The target is a bacterial BolA family transcriptional regulator: MITLETIQKTIESNLPGSQVQVVDLTGTGDHIEVTVVSKDFEGKSPLERHRMIYNMFGADVGGAIHALSIKARTPDAKTP

The starting antibody Fv is: VH: EVQLVQSGAEVKKPGASVKVSCKASGYTSTNNHFHWVRQAPGQGLEWIGYINTNLGTTTYRRKFQGRVTMTADTSTSTVYMELSSLRSEDTAVYYCARPRPLLNGNVMAYWGQGTLVTVSS VL: DVQVTQSPSSLSASVGDRVTITCRSSQSLLDIFGVNQLSWYLHKPGKAPQLLIYEASNRASGVPDRFSGSGSGTDFTLTISSLQPEDFATYYCQQGRHLPFTFGQGTKVEIK

The site spans helical target residues between Thr6 and Asn14 and between Leu47 and Phe57, plus adjoining loops. Initially, heavy His33, Tyr50, Asn52 and Thr57 hydrogen-bond to target Asp60, while the light chain covers target Arg51 and Tyr54. Antibody residues are marked heavy or light and numbered sequentially along each chain. All structures and outcomes here are computed, and none is confirmed by experiment.

## Round 1: heavy 54 and 101

The model suggests that changing heavy asparagine 54 to leucine and heavy proline 101 to tyrosine raises affinity. Heavy Leu54 keeps the packing against target Thr10. Heavy Tyr101, whose predecessor has no stable contact, takes over target Asn14 from heavy Leu102. Added buried surface may help, though neither replacement is isolated. Both carry forward.

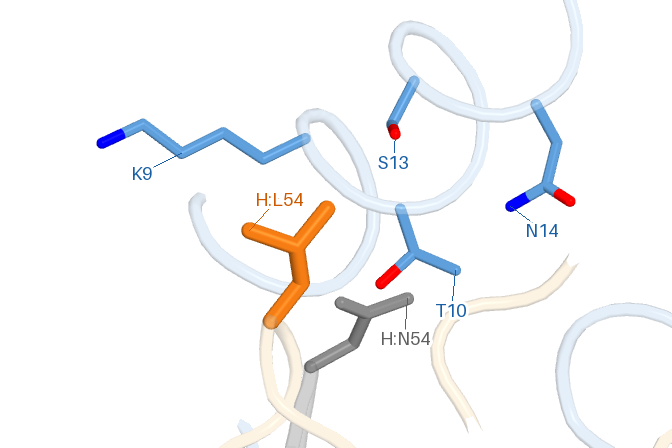
Heavy asparagine 54 (gray) to leucine (orange), with target Lys9, Thr10, Ser13 and Asn14 (blue). The close-ups each come from a single predicted structure, whose polar contacts are dashed; the text counts only contacts that most of the models share.

## Round 2: heavy 52, light 99

The variant with heavy asparagine 52 to lysine and light leucine 99 to valine shows much poorer predicted binding. The originals graze target Asp60 and rest on target Ala59, respectively; the variant cannot be placed reliably. Lysine may be too long despite its complementary charge, or valine too short.

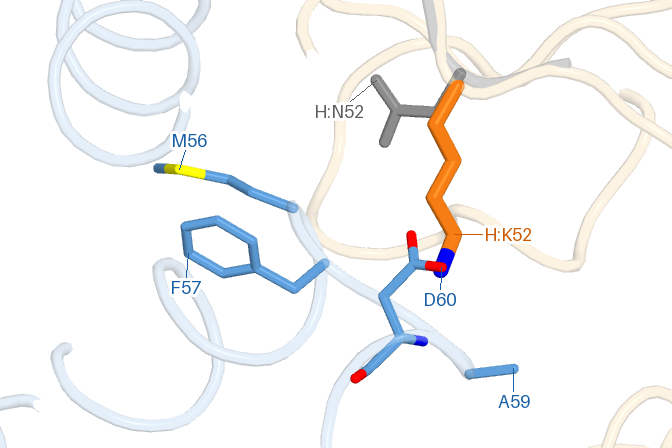
Heavy asparagine 52 to lysine, overlaid on the earlier pose, with target Met56, Phe57, Ala59 and Asp60.

## Round 3: heavy 52

So, heavy asparagine 52 to tyrosine versus the running best: the variant is predicted to bind more weakly. Its pose is uncertain, but a ring plausibly crowds the spot where asparagine brushes target Asp60.

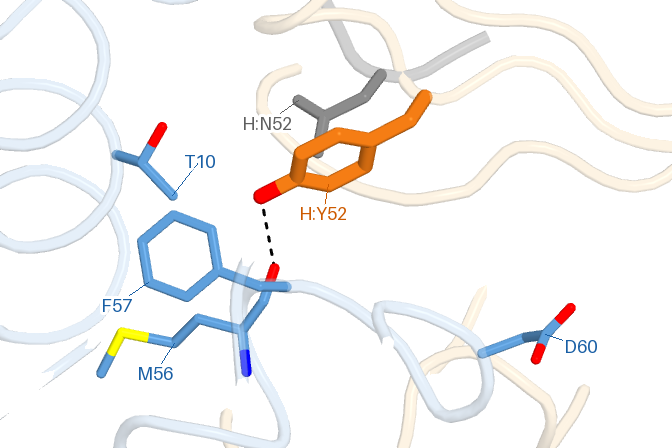
Heavy asparagine 52 to tyrosine, with target Thr10, Met56, Phe57 and Asp60.

## Round 4: heavy 33 and 52

The binder bearing heavy histidine 33 to valine and heavy asparagine 52 to valine is expected to stick far worse than the running best. Histidine lies against target Phe57 and asparagine beside target Asp60. No dependable pose emerges, perhaps because valines remove polar partners near the carboxylate.

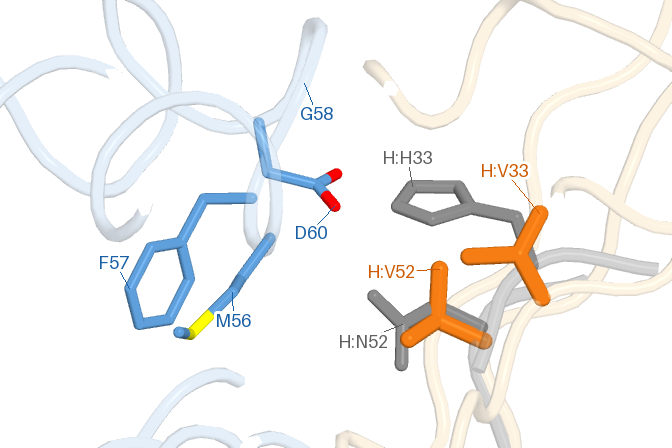
Heavy histidine 33 and asparagine 52 to valine, overlaid on the earlier pose, with target Met56, Phe57, Gly58 and Asp60.

## Round 5: heavy 55, light 35

Changing heavy leucine 55 to isoleucine and light valine 35 to isoleucine leaves modelled affinity far lower. Heavy Leu55 nestles among target Ile2, Thr6, Ile7, Phe57 and Asp60, and light Val35 meets target Arg51. The new contacts are uncertain, but both replacements stay hydrophobic, which suggests a shape problem.

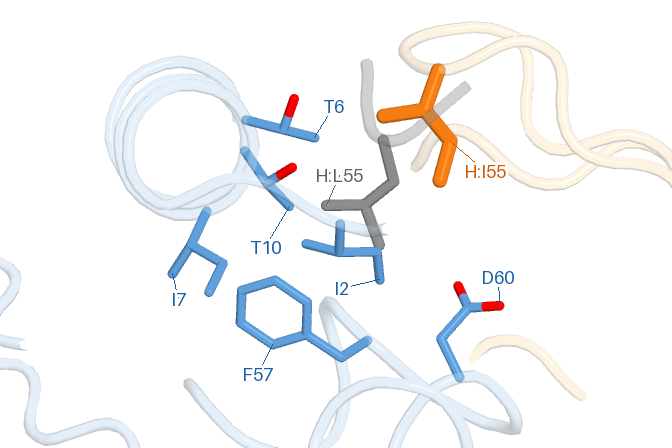
Heavy leucine 55 to isoleucine, with target Ile2, Thr6, Ile7, Thr10, Phe57 and Asp60.

## Round 6: heavy 107

The heavy valine 107 to leucine variant shows better predicted binding and becomes the running best. Neither side chain consistently touches the target, but heavy Asn106 gains a hydrogen bond to the target Ala59 backbone. The benefit may come indirectly, through the shape of CDR-H3.

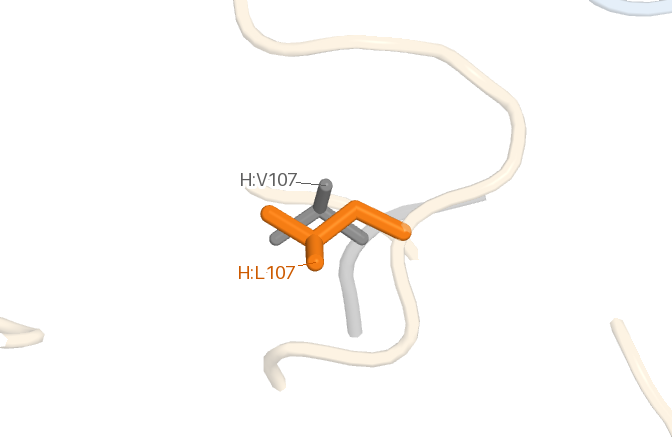
Heavy valine 107 to leucine, with no target residue close enough to draw.

## Round 7: heavy 104

Heavy asparagine 104 to glycine versus the running best: predicted binding is much weaker, with no trustworthy pose. Glycine removes the side chain resting on target Asn55 and may also loosen the loop.

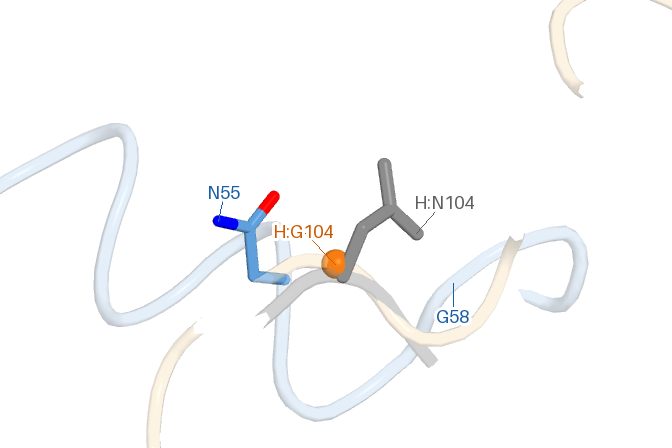
Heavy asparagine 104 to glycine, with target Asn55 and Gly58.

## Round 8: heavy 52

With heavy asparagine 52 to isoleucine, the binder is predicted to stick far worse and has no clear placement. In the running best, asparagine hydrogen-bonds to target Asp60, which isoleucine's side chain cannot do. Together with lysine, tyrosine and valine, this suggests the position needs something both compact and polar.

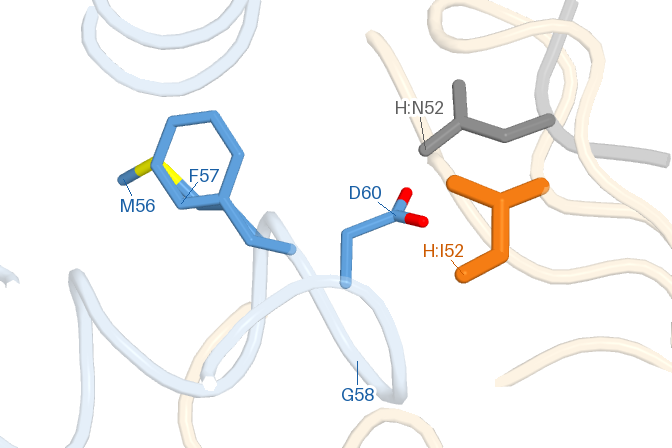
Heavy asparagine 52 to isoleucine, with target Met56, Phe57, Gly58 and Asp60.

## Round 9: heavy 55 and 102

The model suggests that heavy leucine 55 to threonine plus heavy leucine 102 to isoleucine lowers affinity sharply. The new pose is unresolved. Heavy Leu102 only skims target Asn14 and Asn55, so losing heavy Leu55 from the patch around target Ile7 and Phe57 seems the likelier cause.

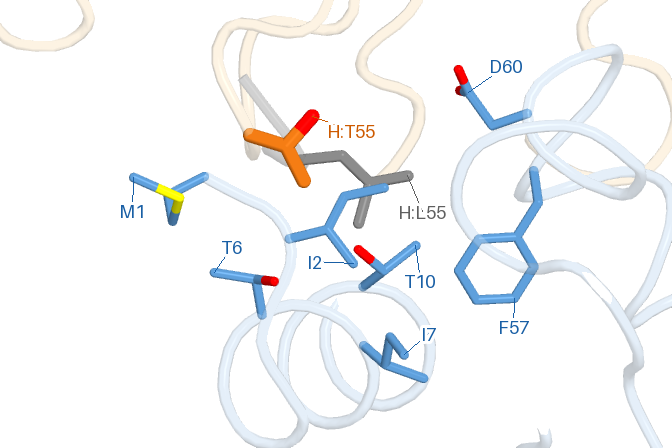
Heavy leucine 55 to threonine, overlaid on the earlier pose, with target Met1, Ile2, Thr6, Ile7, Thr10, Phe57 and Asp60.

## Round 10: heavy 102

The heavy leucine 102 to proline variant shows better computed binding and is kept. Glancing contacts give way to a hydrogen bond from its backbone to target Asn55. Heavy Tyr101 moves its hydrogen bond from the backbone of target Asn14 to that of target Met52, and settles against target Met56. Proline's rigid ring may hold the loop in a suitable shape.

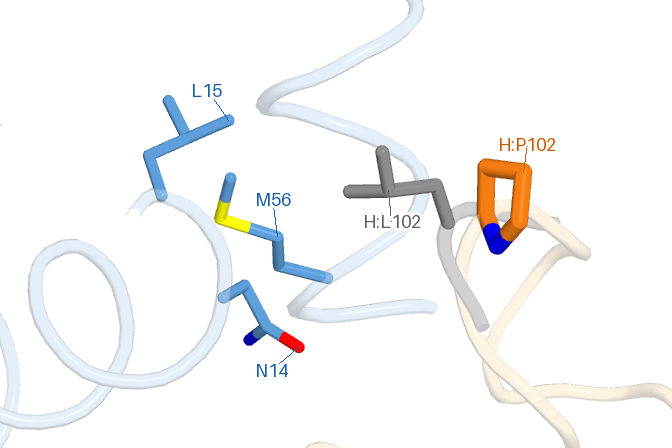
Heavy leucine 102 to proline, with target Asn14, Leu15 and Met56.

## Round 11: heavy 54 and 99

So, heavy leucine 54 to valine with heavy proline 99 to alanine versus the running best: the variant is predicted to bind tighter, and both carry forward. Heavy 54 shifts from target Lys9 and Thr10 to Thr6, while heavy 99 has no stable contact either way. Heavy Leu55 loses its backbone hydrogen bond with target Met1, so the contacts do not readily explain the gain.

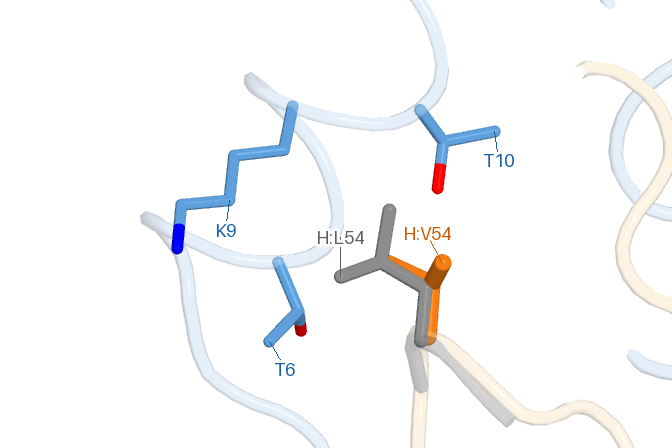
Heavy leucine 54 to valine, with target Thr6, Lys9 and Thr10.

## Round 12: heavy 55 and 106

The binder bearing heavy leucine 55 to alanine and heavy asparagine 106 to proline is expected to stick far worse, and its placement is unclear. Alanine probably underfills the hydrophobic patch. Proline may also disrupt the asparagine's packing against target Gly58 and Ala59 and its hydrogen bond to the latter's backbone.

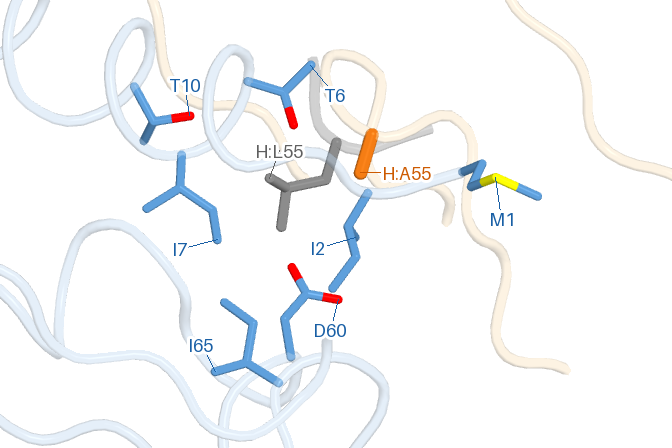
Heavy leucine 55 to alanine, overlaid on the earlier pose, with target Met1, Ile2, Thr6, Ile7, Thr10, Asp60 and Ile65.

## Round 13: light 32

The model suggests that light isoleucine 32 to proline leaves affinity about where it was. Packing against target Tyr54 disappears at this position, so that contact looks dispensable. The running best keeps isoleucine.

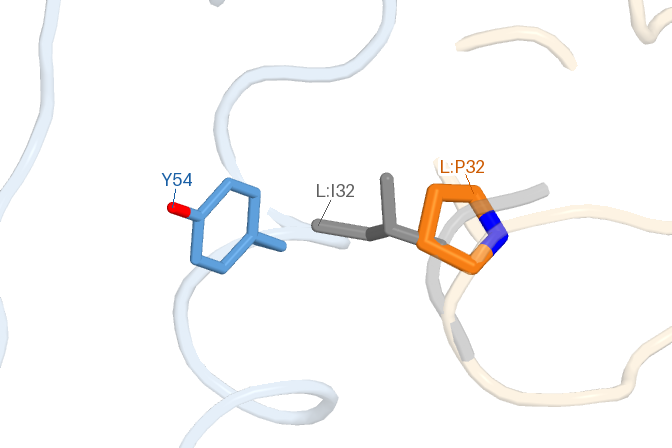
Light isoleucine 32 to proline, with target Tyr54.

## Round 14: heavy 102 and 106

The variant with heavy proline 102 to glutamate and heavy asparagine 106 to histidine shows much poorer predicted binding, without a reliable pose. The originals hydrogen-bond to target Asn55 and Ala59, respectively. Glutamate may relax the loop, or histidine may fit poorly against the target backbone.

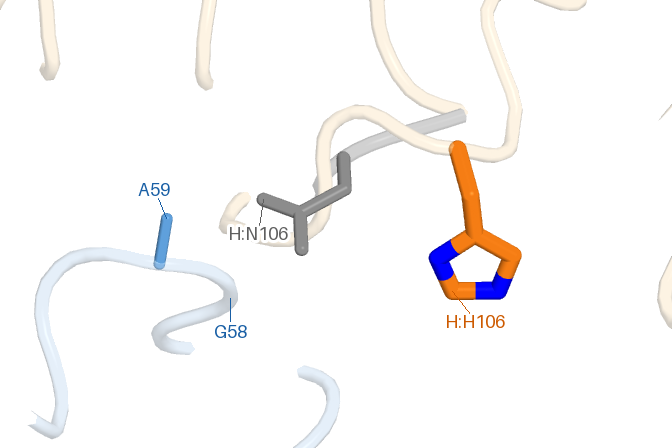
Heavy asparagine 106 to histidine, overlaid on the earlier pose, with target Gly58 and Ala59.

## Round 15: heavy 32 and 55

Heavy asparagine 32 to glutamine with heavy leucine 55 to serine versus the running best: modelled binding is far weaker. Heavy 32 trades a faint contact with target Thr10 for one with Asn14. Serine keeps only target Ile2 of leucine's partners. Heavy Tyr50 loses packing on target Asp60, and heavy Thr57 and Tyr101 lose hydrogen bonds to target Asp60 and Met52. Removing the hydrophobic anchor may unsettle its surroundings.

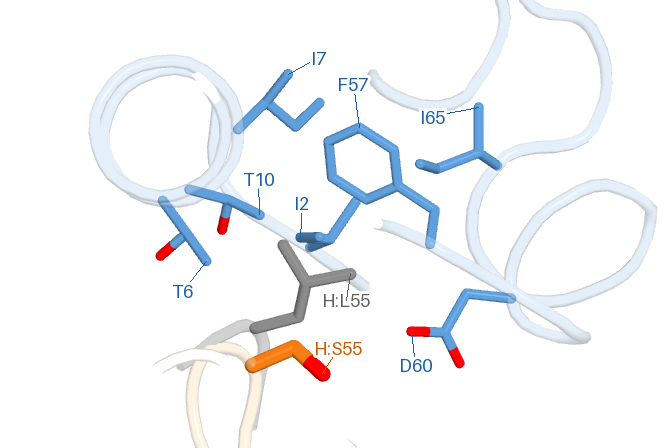
Heavy leucine 55 to serine, with target Ile2, Thr6, Ile7, Thr10, Phe57, Asp60 and Ile65.

## Round 16: heavy 103, light 33

Bearing heavy leucine 103 to phenylalanine and light phenylalanine 33 to leucine, the binder is predicted to stick far worse. Light Phe33 spreads across target Leu47, His50, Arg51 and Tyr54, which leucine may cover poorly. Heavy Leu103 merely brushes target Asn55, but the new pose is uncertain and either replacement could be responsible.

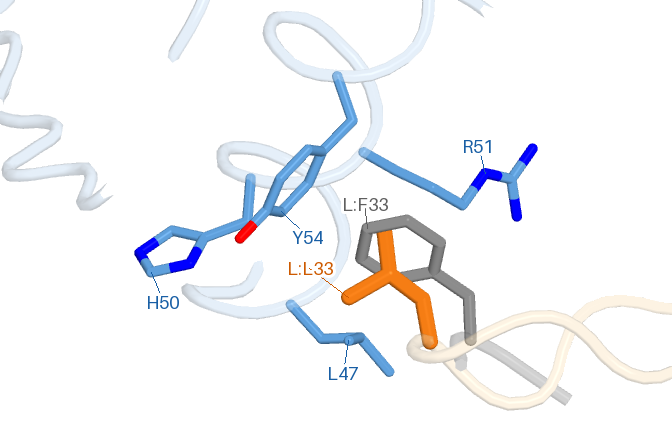
Light phenylalanine 33 to leucine, with target Leu47, His50, Arg51 and Tyr54.

## Round 17: heavy 103

Changing heavy leucine 103 to threonine leaves computed affinity far lower. Its faint contact with target Asn55 becomes a backbone hydrogen bond, but heavy Pro102 and Asn104 lose their bonds to that residue, and heavy Tyr101 loses its bond to target Met52. Leucine probably supports the loop's conformation.

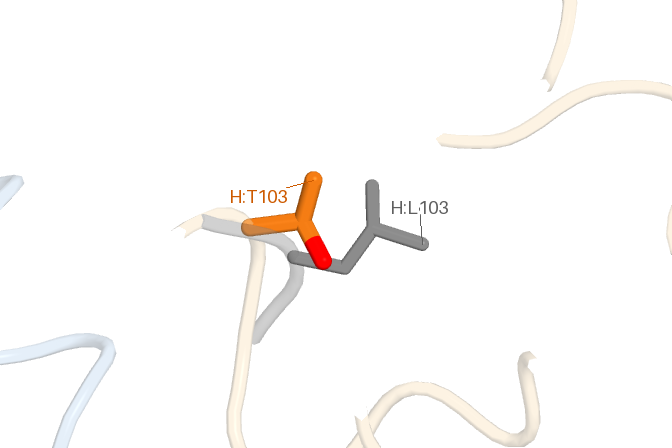
Heavy leucine 103 to threonine, with no target residue close enough to draw.

## Round 18: heavy 30, light 99

The variant with heavy threonine 30 to leucine and light leucine 99 to tryptophan shows much poorer predicted binding and no convincing pose. Heavy Thr30 skims target Ser13 and Asn14, while light Leu99 rests on target Ala59. Extra bulk could crowd either spot.

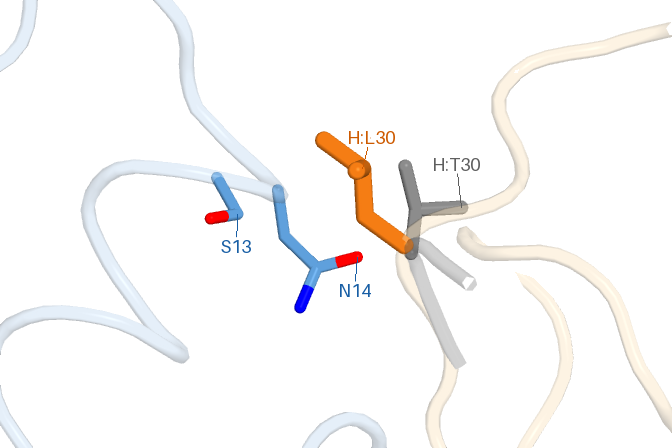
Heavy threonine 30 to leucine, with target Ser13 and Asn14.

## What the predictions favor

The overall best comes from round 11 and is predicted to bind far better than the start, with a confidently modelled interface. It carries heavy Val54, Ala99, Tyr101, Pro102 and Leu107, and an unchanged light chain.

Its sequence is: VH: EVQLVQSGAEVKKPGASVKVSCKASGYTSTNNHFHWVRQAPGQGLEWIGYINTVLGTTTYRRKFQGRVTMTADTSTSTVYMELSSLRSEDTAVYYCARARYPLNGNLMAYWGQGTLVTVSS VL: DVQVTQSPSSLSASVGDRVTITCRSSQSLLDIFGVNQLSWYLHKPGKAPQLLIYEASNRASGVPDRFSGSGSGTDFTLTISSLQPEDFATYYCQQGRHLPFTFGQGTKVEIK

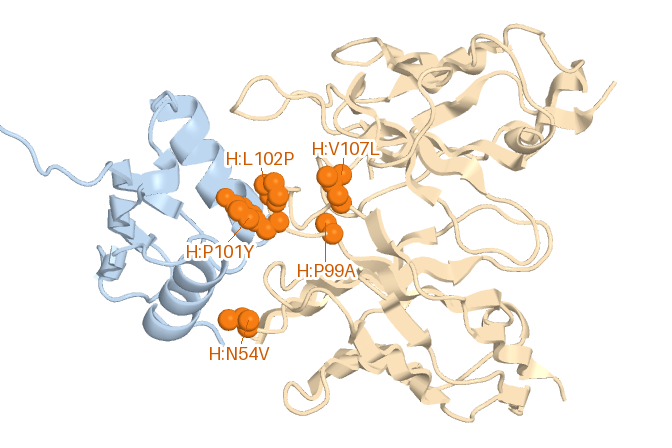
The final complex, with the target pale blue, the binder pale orange and side chains differing from the start as orange spheres.

The predictions favor hydrogen-bond donors around target Asp60: heavy His33, Tyr50, Thr57 and a compact Asn52. Beside them, leucine at heavy 55 suits the hydrophobic patch of target Ile2, Ile7 and Phe57, although it is only ever replaced alongside another residue.

In CDR-H3, they favor aromatic heavy Tyr101 against target Met56, rigid heavy Pro102, and the amides of heavy Asn104 and Asn106 at target Asn55 and Ala59. Leucines at heavy 103 and 107 seem to support this loop despite little direct contact. Light Phe33 supplies a broad aromatic face, light Glu55 forms a salt bridge with target Arg51, and light Leu99 covers target Ala59.

The predictions argue against long, bulky or hydrophobic residues at heavy 52, glycine at heavy 104 and threonine at heavy 103. Less directly, they also discourage small or beta-branched residues at heavy 55 and removing the ring at light 33.